# Editing a minibinder against an Hsp90 ATPase activator homologue

The target is the Activator of Hsp90 ATPase homologue 1/2-like C-terminal domain-containing protein from Terrabacteria group bacterium ANGP1.

Target sequence: MGGARSPPAWPSISRSALRRGRGDDGRVSPRGARQGRTSQGGGAMPKTLRQSVTFKAGPHAVYEALMDSRRHAAFSGMPARISRKPGGRFTAYGPYLSGVNLELIPGKKIVQLWRSKNWPKFHYSTVTFVLTKVKGGTRLDFTQAGVPDNDYKAKKSGWIHRYWEPMKAMLER

Starting binder: PLTLRKQLQLAYLDMLASMVRTSVGGDLSPRAKRIGLAFIKEQKIEVLESMLSDDDSDNGMTRAEMREELRILRAAQ

In silico complex, binder last:
């Protein structure tokens, strides 16, 4: 089970944000609004993440893991409230992740404006999930444009450990 | 300063709108673009309302300018 290595902490992102912005972030304000007081934008250009992963499951099952609130909560271990409509809002990993659906093509494509709570207020990225049926399963091609530079490594690791790995555990039983 | 941060938030939202219009990160249908732009407009309104609630005349926009920008954004369809 991959959970024993304490992967980069999306649900406990405050640990990474507190470490980087210790001087004036969440530790000086227990209300959880401190990410906005650290260096916003990290001083560098936002970055694009690209990842590919293959699941031994059909494209519909992969799509539903990402879009159905109960299936998302099952693999992530935390609450998710996800609208299934274009223009609908979502939260995932409790209140940590949030955004709005832009394009939804069942079994094929999801595009969202997406942020995590540790990002500067109003900073959204664009996430794209493209699902392609392949022999034995589904290839998911993931793109995230607009990731703050100072959070890029945490998000790169977090998609692997908080999404792809637990999704495989759920979908490939 | 707080005022500069909010001006940067508006600038970022304009860049995000440009990314949506040009489908950066993936092709978007015209409907998906309208949805994205409407959402970004809502975010800009929130930033401007926050600027108006600040009692600081040194924010780079006068209160009259901020109110006019809000009127334009709210009237836009």

Every structure and every shift in binding described here is a computed prediction, with no measurement behind it.

## The loop after helix 1

Step 1: what do D27S and E69Q do? Binder D27 hydrogen-bonds through its backbone to target K109, while E69, in helix 3, has no steady contact with the target.

Result: The design ranks about level with its parent, the best design so far, and the edits are dropped. S27 keeps the backbone bond, which evidently does not need aspartate, and Q69 stays unengaged.

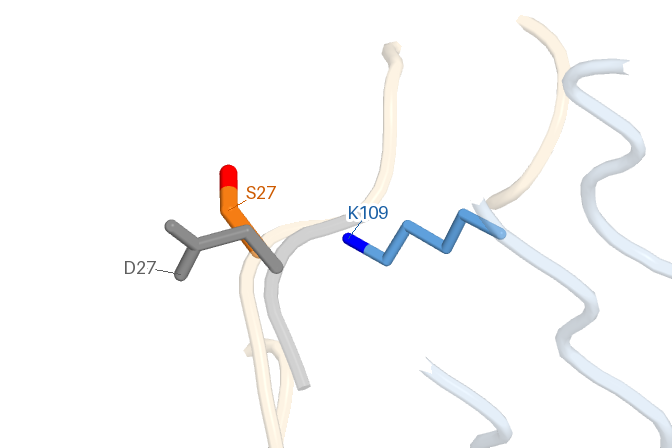
D27S beside target K109, with the old side chain in gray, the new one in orange and the target in blue. These views use one predicted model apiece and draw its polar contacts as dashes; the description keeps to bonds found in a majority of the models.

Step 2: how do G26H and L28N fare? G26 makes no lasting contact, and L28 rests against target V111.

Result: Predicted binding holds steady, so the parent stays. H26 hydrogen-bonds to target K109 and leans on T128, but polar N28 only grazes V111, and binder S29 loses a hydrogen bond to target E103. Gains and losses may cancel.

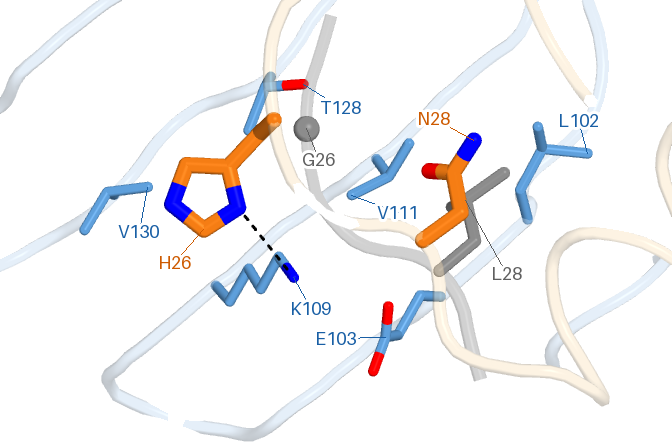
G26H and L28N among target E103, K109, V111 and T128.

Step 3: what about R5E with S29F? R5, in helix 1, is clear of the target. S29 bonds to target E103 through both backbone and side chain.

Result: The ranking hardly moves, and neither edit is kept. E5 touches nothing. F29 retains the backbone bond and lies against target E103 and I105, perhaps making up for the missing hydroxyl.

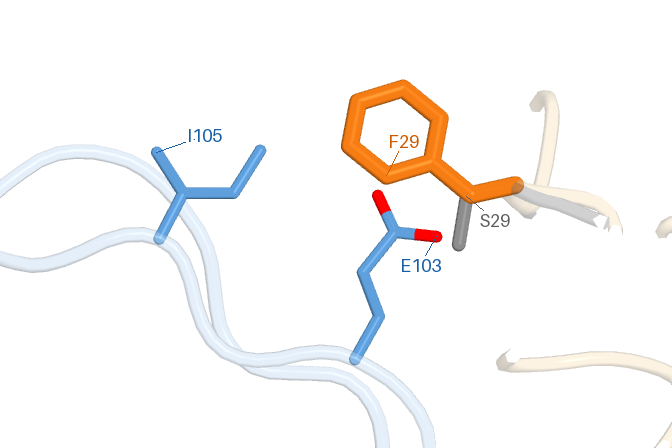
S29F next to target E103 and I105.

## Along helices 1 and 2

Step 4: do I35L and E42G matter? In helix 2, I35 sits on target P86, G87 and L102, and E42 forms a salt bridge with target R89.

Result: They are expected to make little difference and are set aside. L35 no longer reaches L102, G42 has no side chain to pair with R89, and binder E46 loses its salt bridge to target K121. Both bridges appear dispensable, as is common for charge pairs that compete with water.

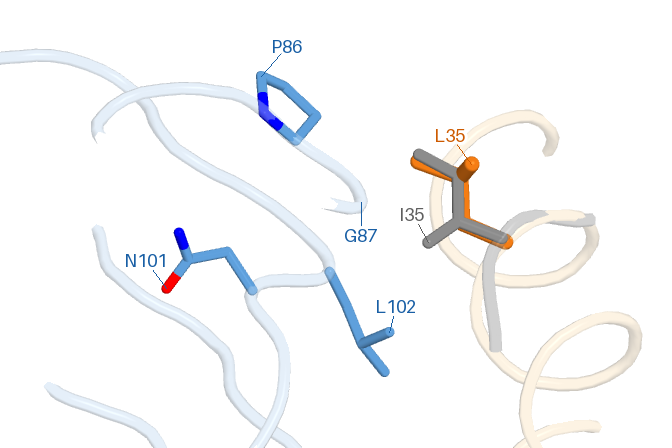
I35L with target P86, G87 and L102.

Step 5: what happens with R31E and F39Y? R31 touches target P86, and F39 nestles among target R89, V100, L113 and Y124.

Result: The parent stays, since the two rank about the same. E31 lets go of P86. Y39 loses R89 but holds the other three and adds a hydrogen bond to Y124, suggesting that either aromatic ring suits this largely hydrophobic patch.

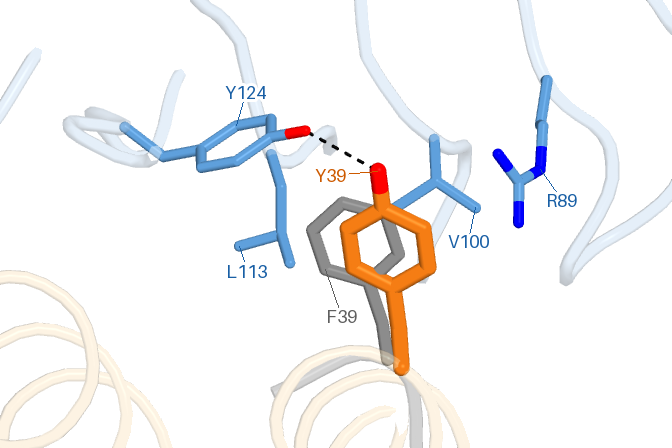
F39Y among target R89, V100, L113 and Y124.

Step 6: how does the binder respond to R31V, A32R and Q43Y? R31 meets target P86, A32 lies against target L102 and E103, and Q43 contacts target F122 and Y124.

Result: This design ranks far lower and is discarded. V31 loses P86, while R32 reaches it and bonds to the L102 backbone. Y43 keeps the old partners. Binder S29 loses both bonds to E103, so the long arginine may be disturbing the loop, though no edit can be blamed alone.

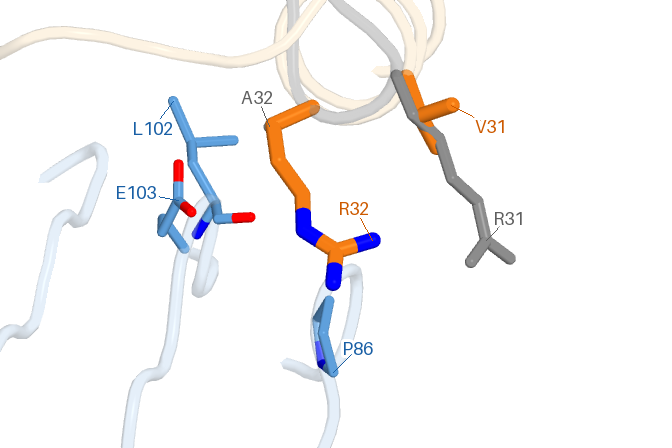
A32R and R31V near target P86, L102 and E103, with the old binder laid onto the new pose.

Step 7: what comes of L8P and L10N? Neither of these helix 1 leucines has a stable target contact.

Result: No real change in binding is predicted, and the edits are left behind. The new residues also stay off the target, although binder E46 again loses target K121. Proline usually strains a helix, but may be tolerated this near its start.

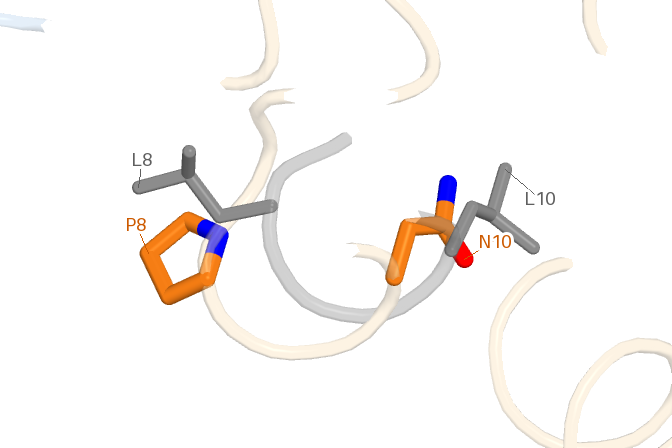
L8P and L10N, with no target residue close enough to draw.

## The connecting loops and helix 3

Step 8: what do D27S, L28M and N59A do together? D27 has its backbone bond to target K109, L28 touches target V111, and N59, in the loop before helix 3, is unengaged.

Result: The trio is expected to help, and this design becomes the parent. S27 adds a side-chain hydrogen bond to K109, M28 spans target L102 and V111, and A59 makes no steady contact. Methionine's longer, flexible chain plausibly covers more hydrophobic surface. D27S brought no gain in step 1, but the credit here cannot be divided.

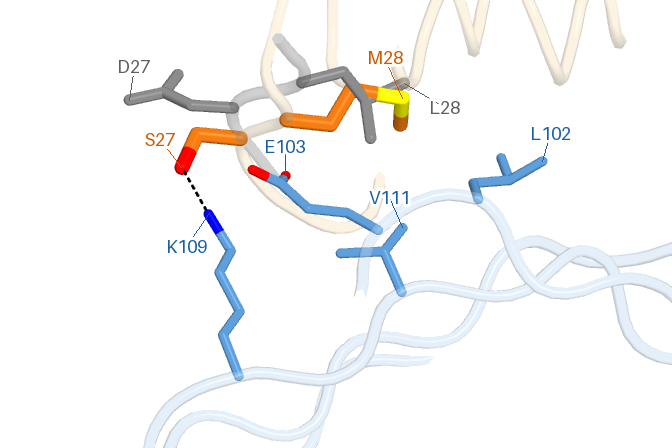
L28M and D27S with target L102, E103, K109 and V111.

Step 9: what is the effect of M51E and S57D? Both positions lie in the loop before helix 3, without steady target contacts.

Result: The design ranks higher, and both edits are carried forward. Neither new residue engages the target. Elsewhere, binder Y12 gains target P120 but loses hydrogen bonds to H123 and Y124, while binder L16 and M19 gain target L113 and G146. Extra negative charge might suit nearby target K121, but the contacts give no clear explanation.

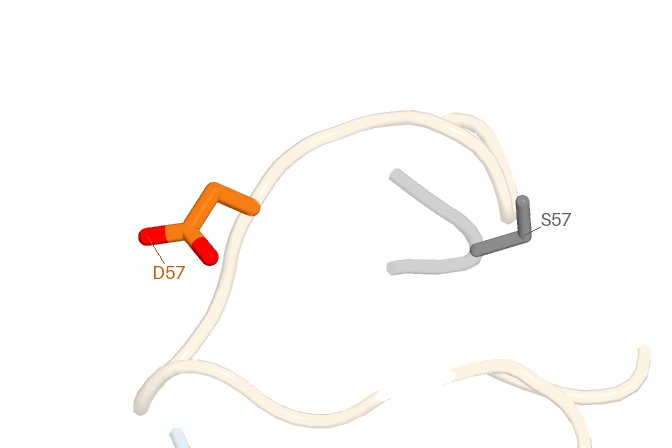
S57D, with the old binder laid onto the new pose and no target residue close enough to draw.

Step 10: how do A32V, A59V and E69F turn out? A32 rests on target L102 and E103, A59 now touches target P120, and E69 just brushes target H123.

Result: The combination is expected to hurt badly, so it is dropped. Both valines keep the old partners, and F69 settles on target M45 and P46. The pose shifts, and helix 1 loses contacts with target P120, F122 and Y124. The added bulk may favor a poorer placement, though which edit drives this is unclear.

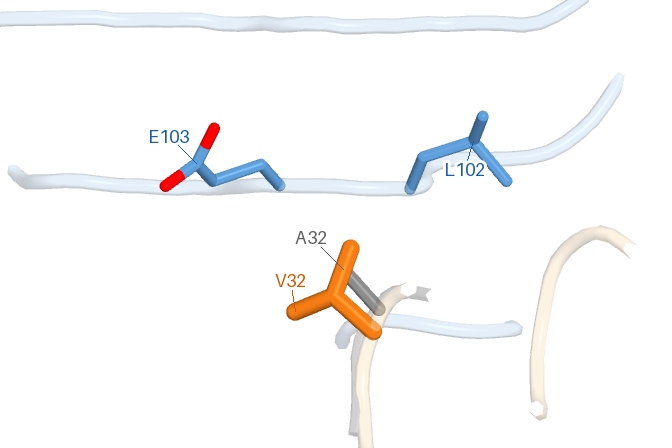
A32V beside target L102 and E103, with the old binder laid onto the new pose.

Step 11: what follows from E42R, L52E and E65I? E42 pairs with target R89, L52 leans on target K121, and E65 skims target G32 and A33.

Result: Predicted binding is essentially unchanged, and the parent stands. R42 loses the bridge to R89, E52 forms one with K121, and I65 touches target Q40. One charge pair may replace another, although step 4 already suggested that the R89 bridge counts for little.

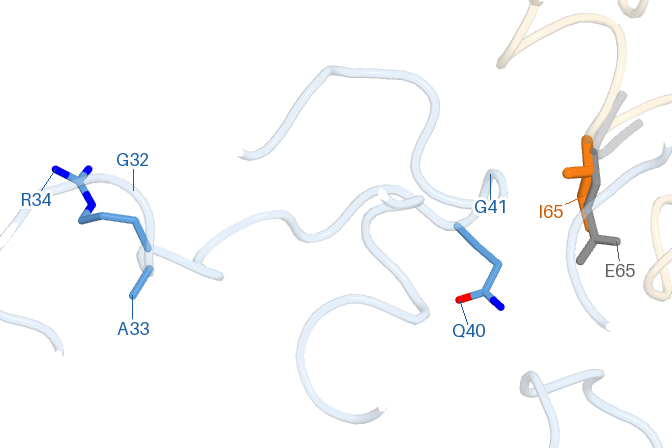
E65I near target G32, A33 and Q40.

Step 12: what about D58V and I72S? D58 lies against target P120 and K121 and bonds to the K121 backbone. I72, in helix 3, touches target G43.

Result: The variant ranks alongside the parent and is not kept. V58 cannot make that side-chain bond and scarcely reaches P120, while S72 meets target A44. Binder D57 picks up a backbone bond to K121, so the loop seems able to compensate.

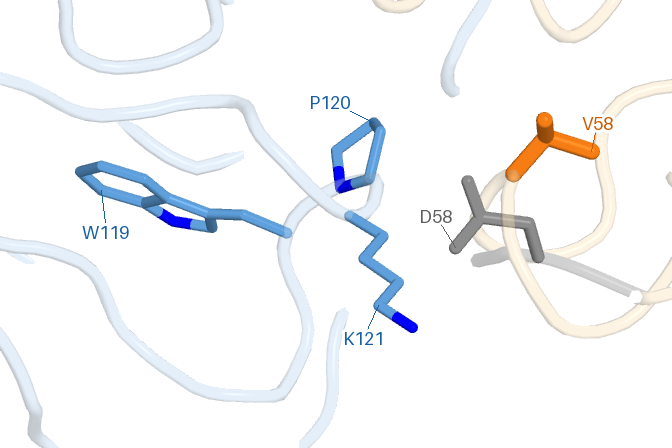
D58V with target W119, P120 and K121.

## Across the three helices and their loops

Step 13: how do Y12M, V20P and E42R fare? In helix 1, Y12 contacts target P120, F122 and H123, and V20 grazes target L113. E42 bridges to target R89.

Result: The design ranks much lower and goes no further. M12 has no steady contact, P20 only brushes target T126, and R42 barely meets R89. The pose shifts, with binder L4, Q7 and L8 replacing Q9 and L13 on target F122. Since E42R was tolerated in step 11, the likelier causes are the lost aromatic ring, a proline disrupting helix 1, or both.

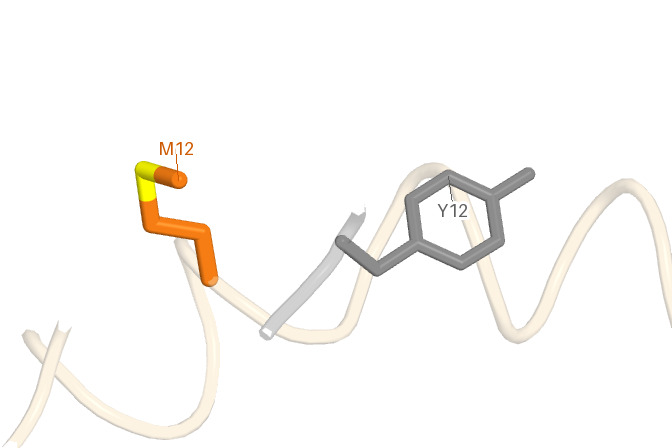
Y12M, with the old binder laid onto the new pose and no target residue close enough to draw.

Step 14: do S29K and E46K make a difference? S29 has a backbone bond to target E103, and E46 rests on target F122.

Result: They are expected neither to help nor to hurt, and are dropped. K29 keeps the bond and lies along E103 without forming a salt bridge, while K46 still touches F122. Neither contact seems to depend much on charge.

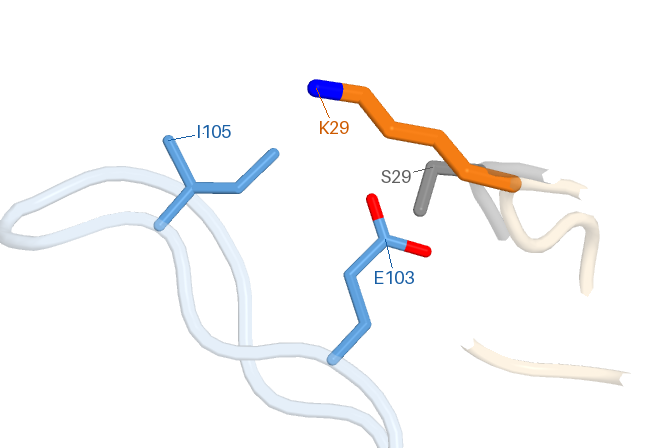
S29K beside target E103 and I105.

Step 15: what do M19L, V24N and E69S change? M19 sits on target A145 and G146. V24 lightly touches target T48 and A145, and E69 does the same with target H123.

Result: The ranking stays about where it was, as does the parent. L19 and S69 lose contact, N24 remains marginal, and binder G25 and S27 each lose a hydrogen bond. This edge of the interface appears forgiving.

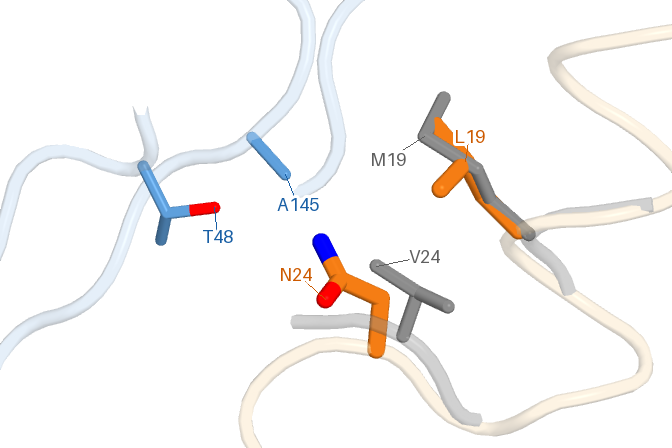
M19L and V24N near target T48 and A145, with the old binder laid onto the new pose.

Step 16: what happens with A32Y and I72S? A32 contacts target L102 and E103, and I72 contacts target G43.

Result: The pair is predicted to be roughly neutral and is not adopted. Y32 adds target P86, and S72 again meets target A44. Binder G25, S27 and S29 lose their backbone bonds, perhaps offset by new packing. A large ring fits at position 32, so size there cannot alone explain steps 6 and 10.

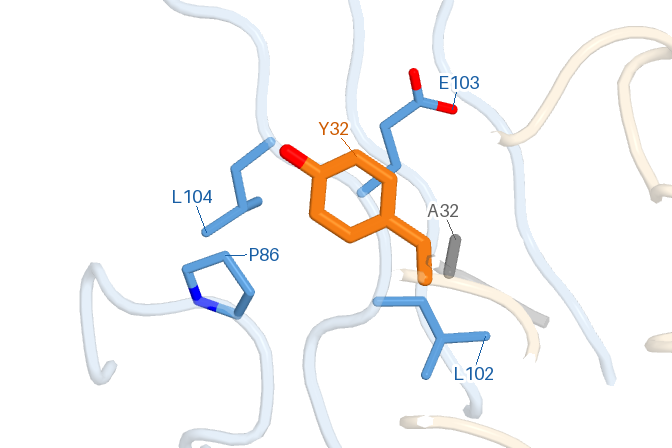
A32Y among target P86, L102 and E103.

Step 17: how do E65D and E69Q fare? Both glutamates are in helix 3, where E65 grazes target G32 and A33, and E69 grazes target H123.

Result: This design ranks higher and replaces the parent. D65 has no steady contact and Q69 only brushes target A44, so the contacts do not account for the gain. E69Q brought no benefit in step 1, which may point to E65D or to the changed background.

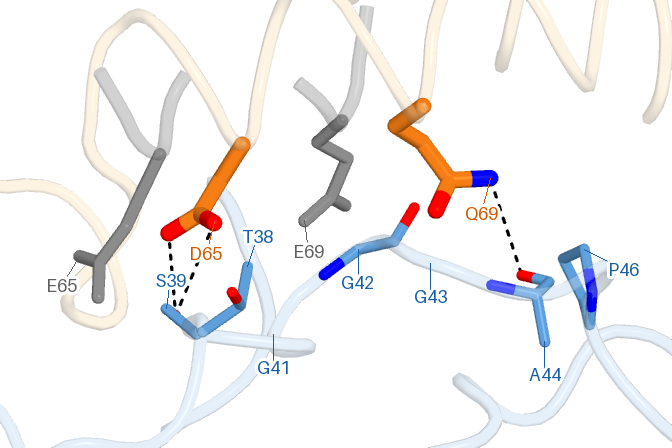
E65D and E69Q near the target loop from T38 to P46.

## The whole interface

The best design comes from step 17 and carries D27S, L28M, M51E, S57D, N59A, E65D and E69Q. It ranks far higher than the start, and its interface is predicted with confidence.

Final binder: PLTLRKQLQLAYLDMLASMVRTSVGGSMSPRAKRIGLAFIKEQKIEVLESELSDDDDDAGMTRADMREQLRILRAAQ

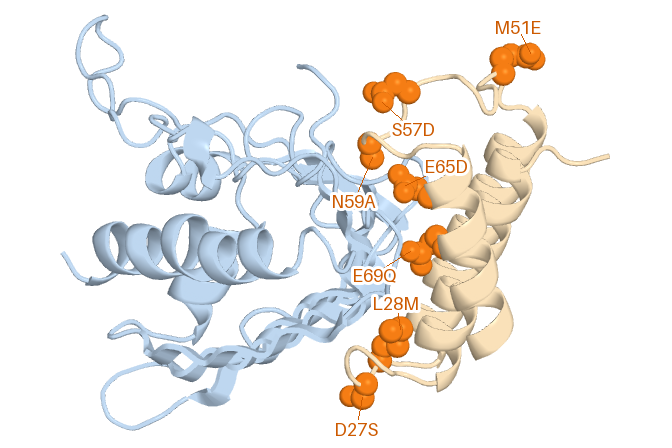
The final complex, with the target in pale blue, the binder in pale orange and the side chains that differ from the start as orange spheres.

## What this target wants

The predictions favor a binder that covers two neighboring surfaces. On the target's strands, they favor an aromatic ring at binder position 39, against V100, L113 and Y124, and hydrophobic side chains at 28 and 35, around L102, V111 and P86. Beside these, the backbones of binder G25, S27 and S29 bond to target T128, K109 and E103, with serine adding a second bond at 27 and 29.

The other surface is the target's P120 to Y124 loop. Binder Q9, Q43, E46 and V47 surround F122, Y12 meets H123, L16 meets Y124, and D58, A59 and M61 cover P120. Nearby, binder I72, L73 and A76 give target M45 a hydrophobic partner.

Away from close contact, the favored designs have acidic residues at binder positions 51 and 57, and D65 with Q69, for reasons that remain uncertain. Salt bridges to target R89 and K121 look optional. The combinations to avoid are Y12M with V20P and E42R, A32V with A59V and E69F, and R31V with A32R and Q43Y. Each displaces helix 1 contacts or loop bonds, so the predictions favor preserving the binder's overall fit over adding any one contact.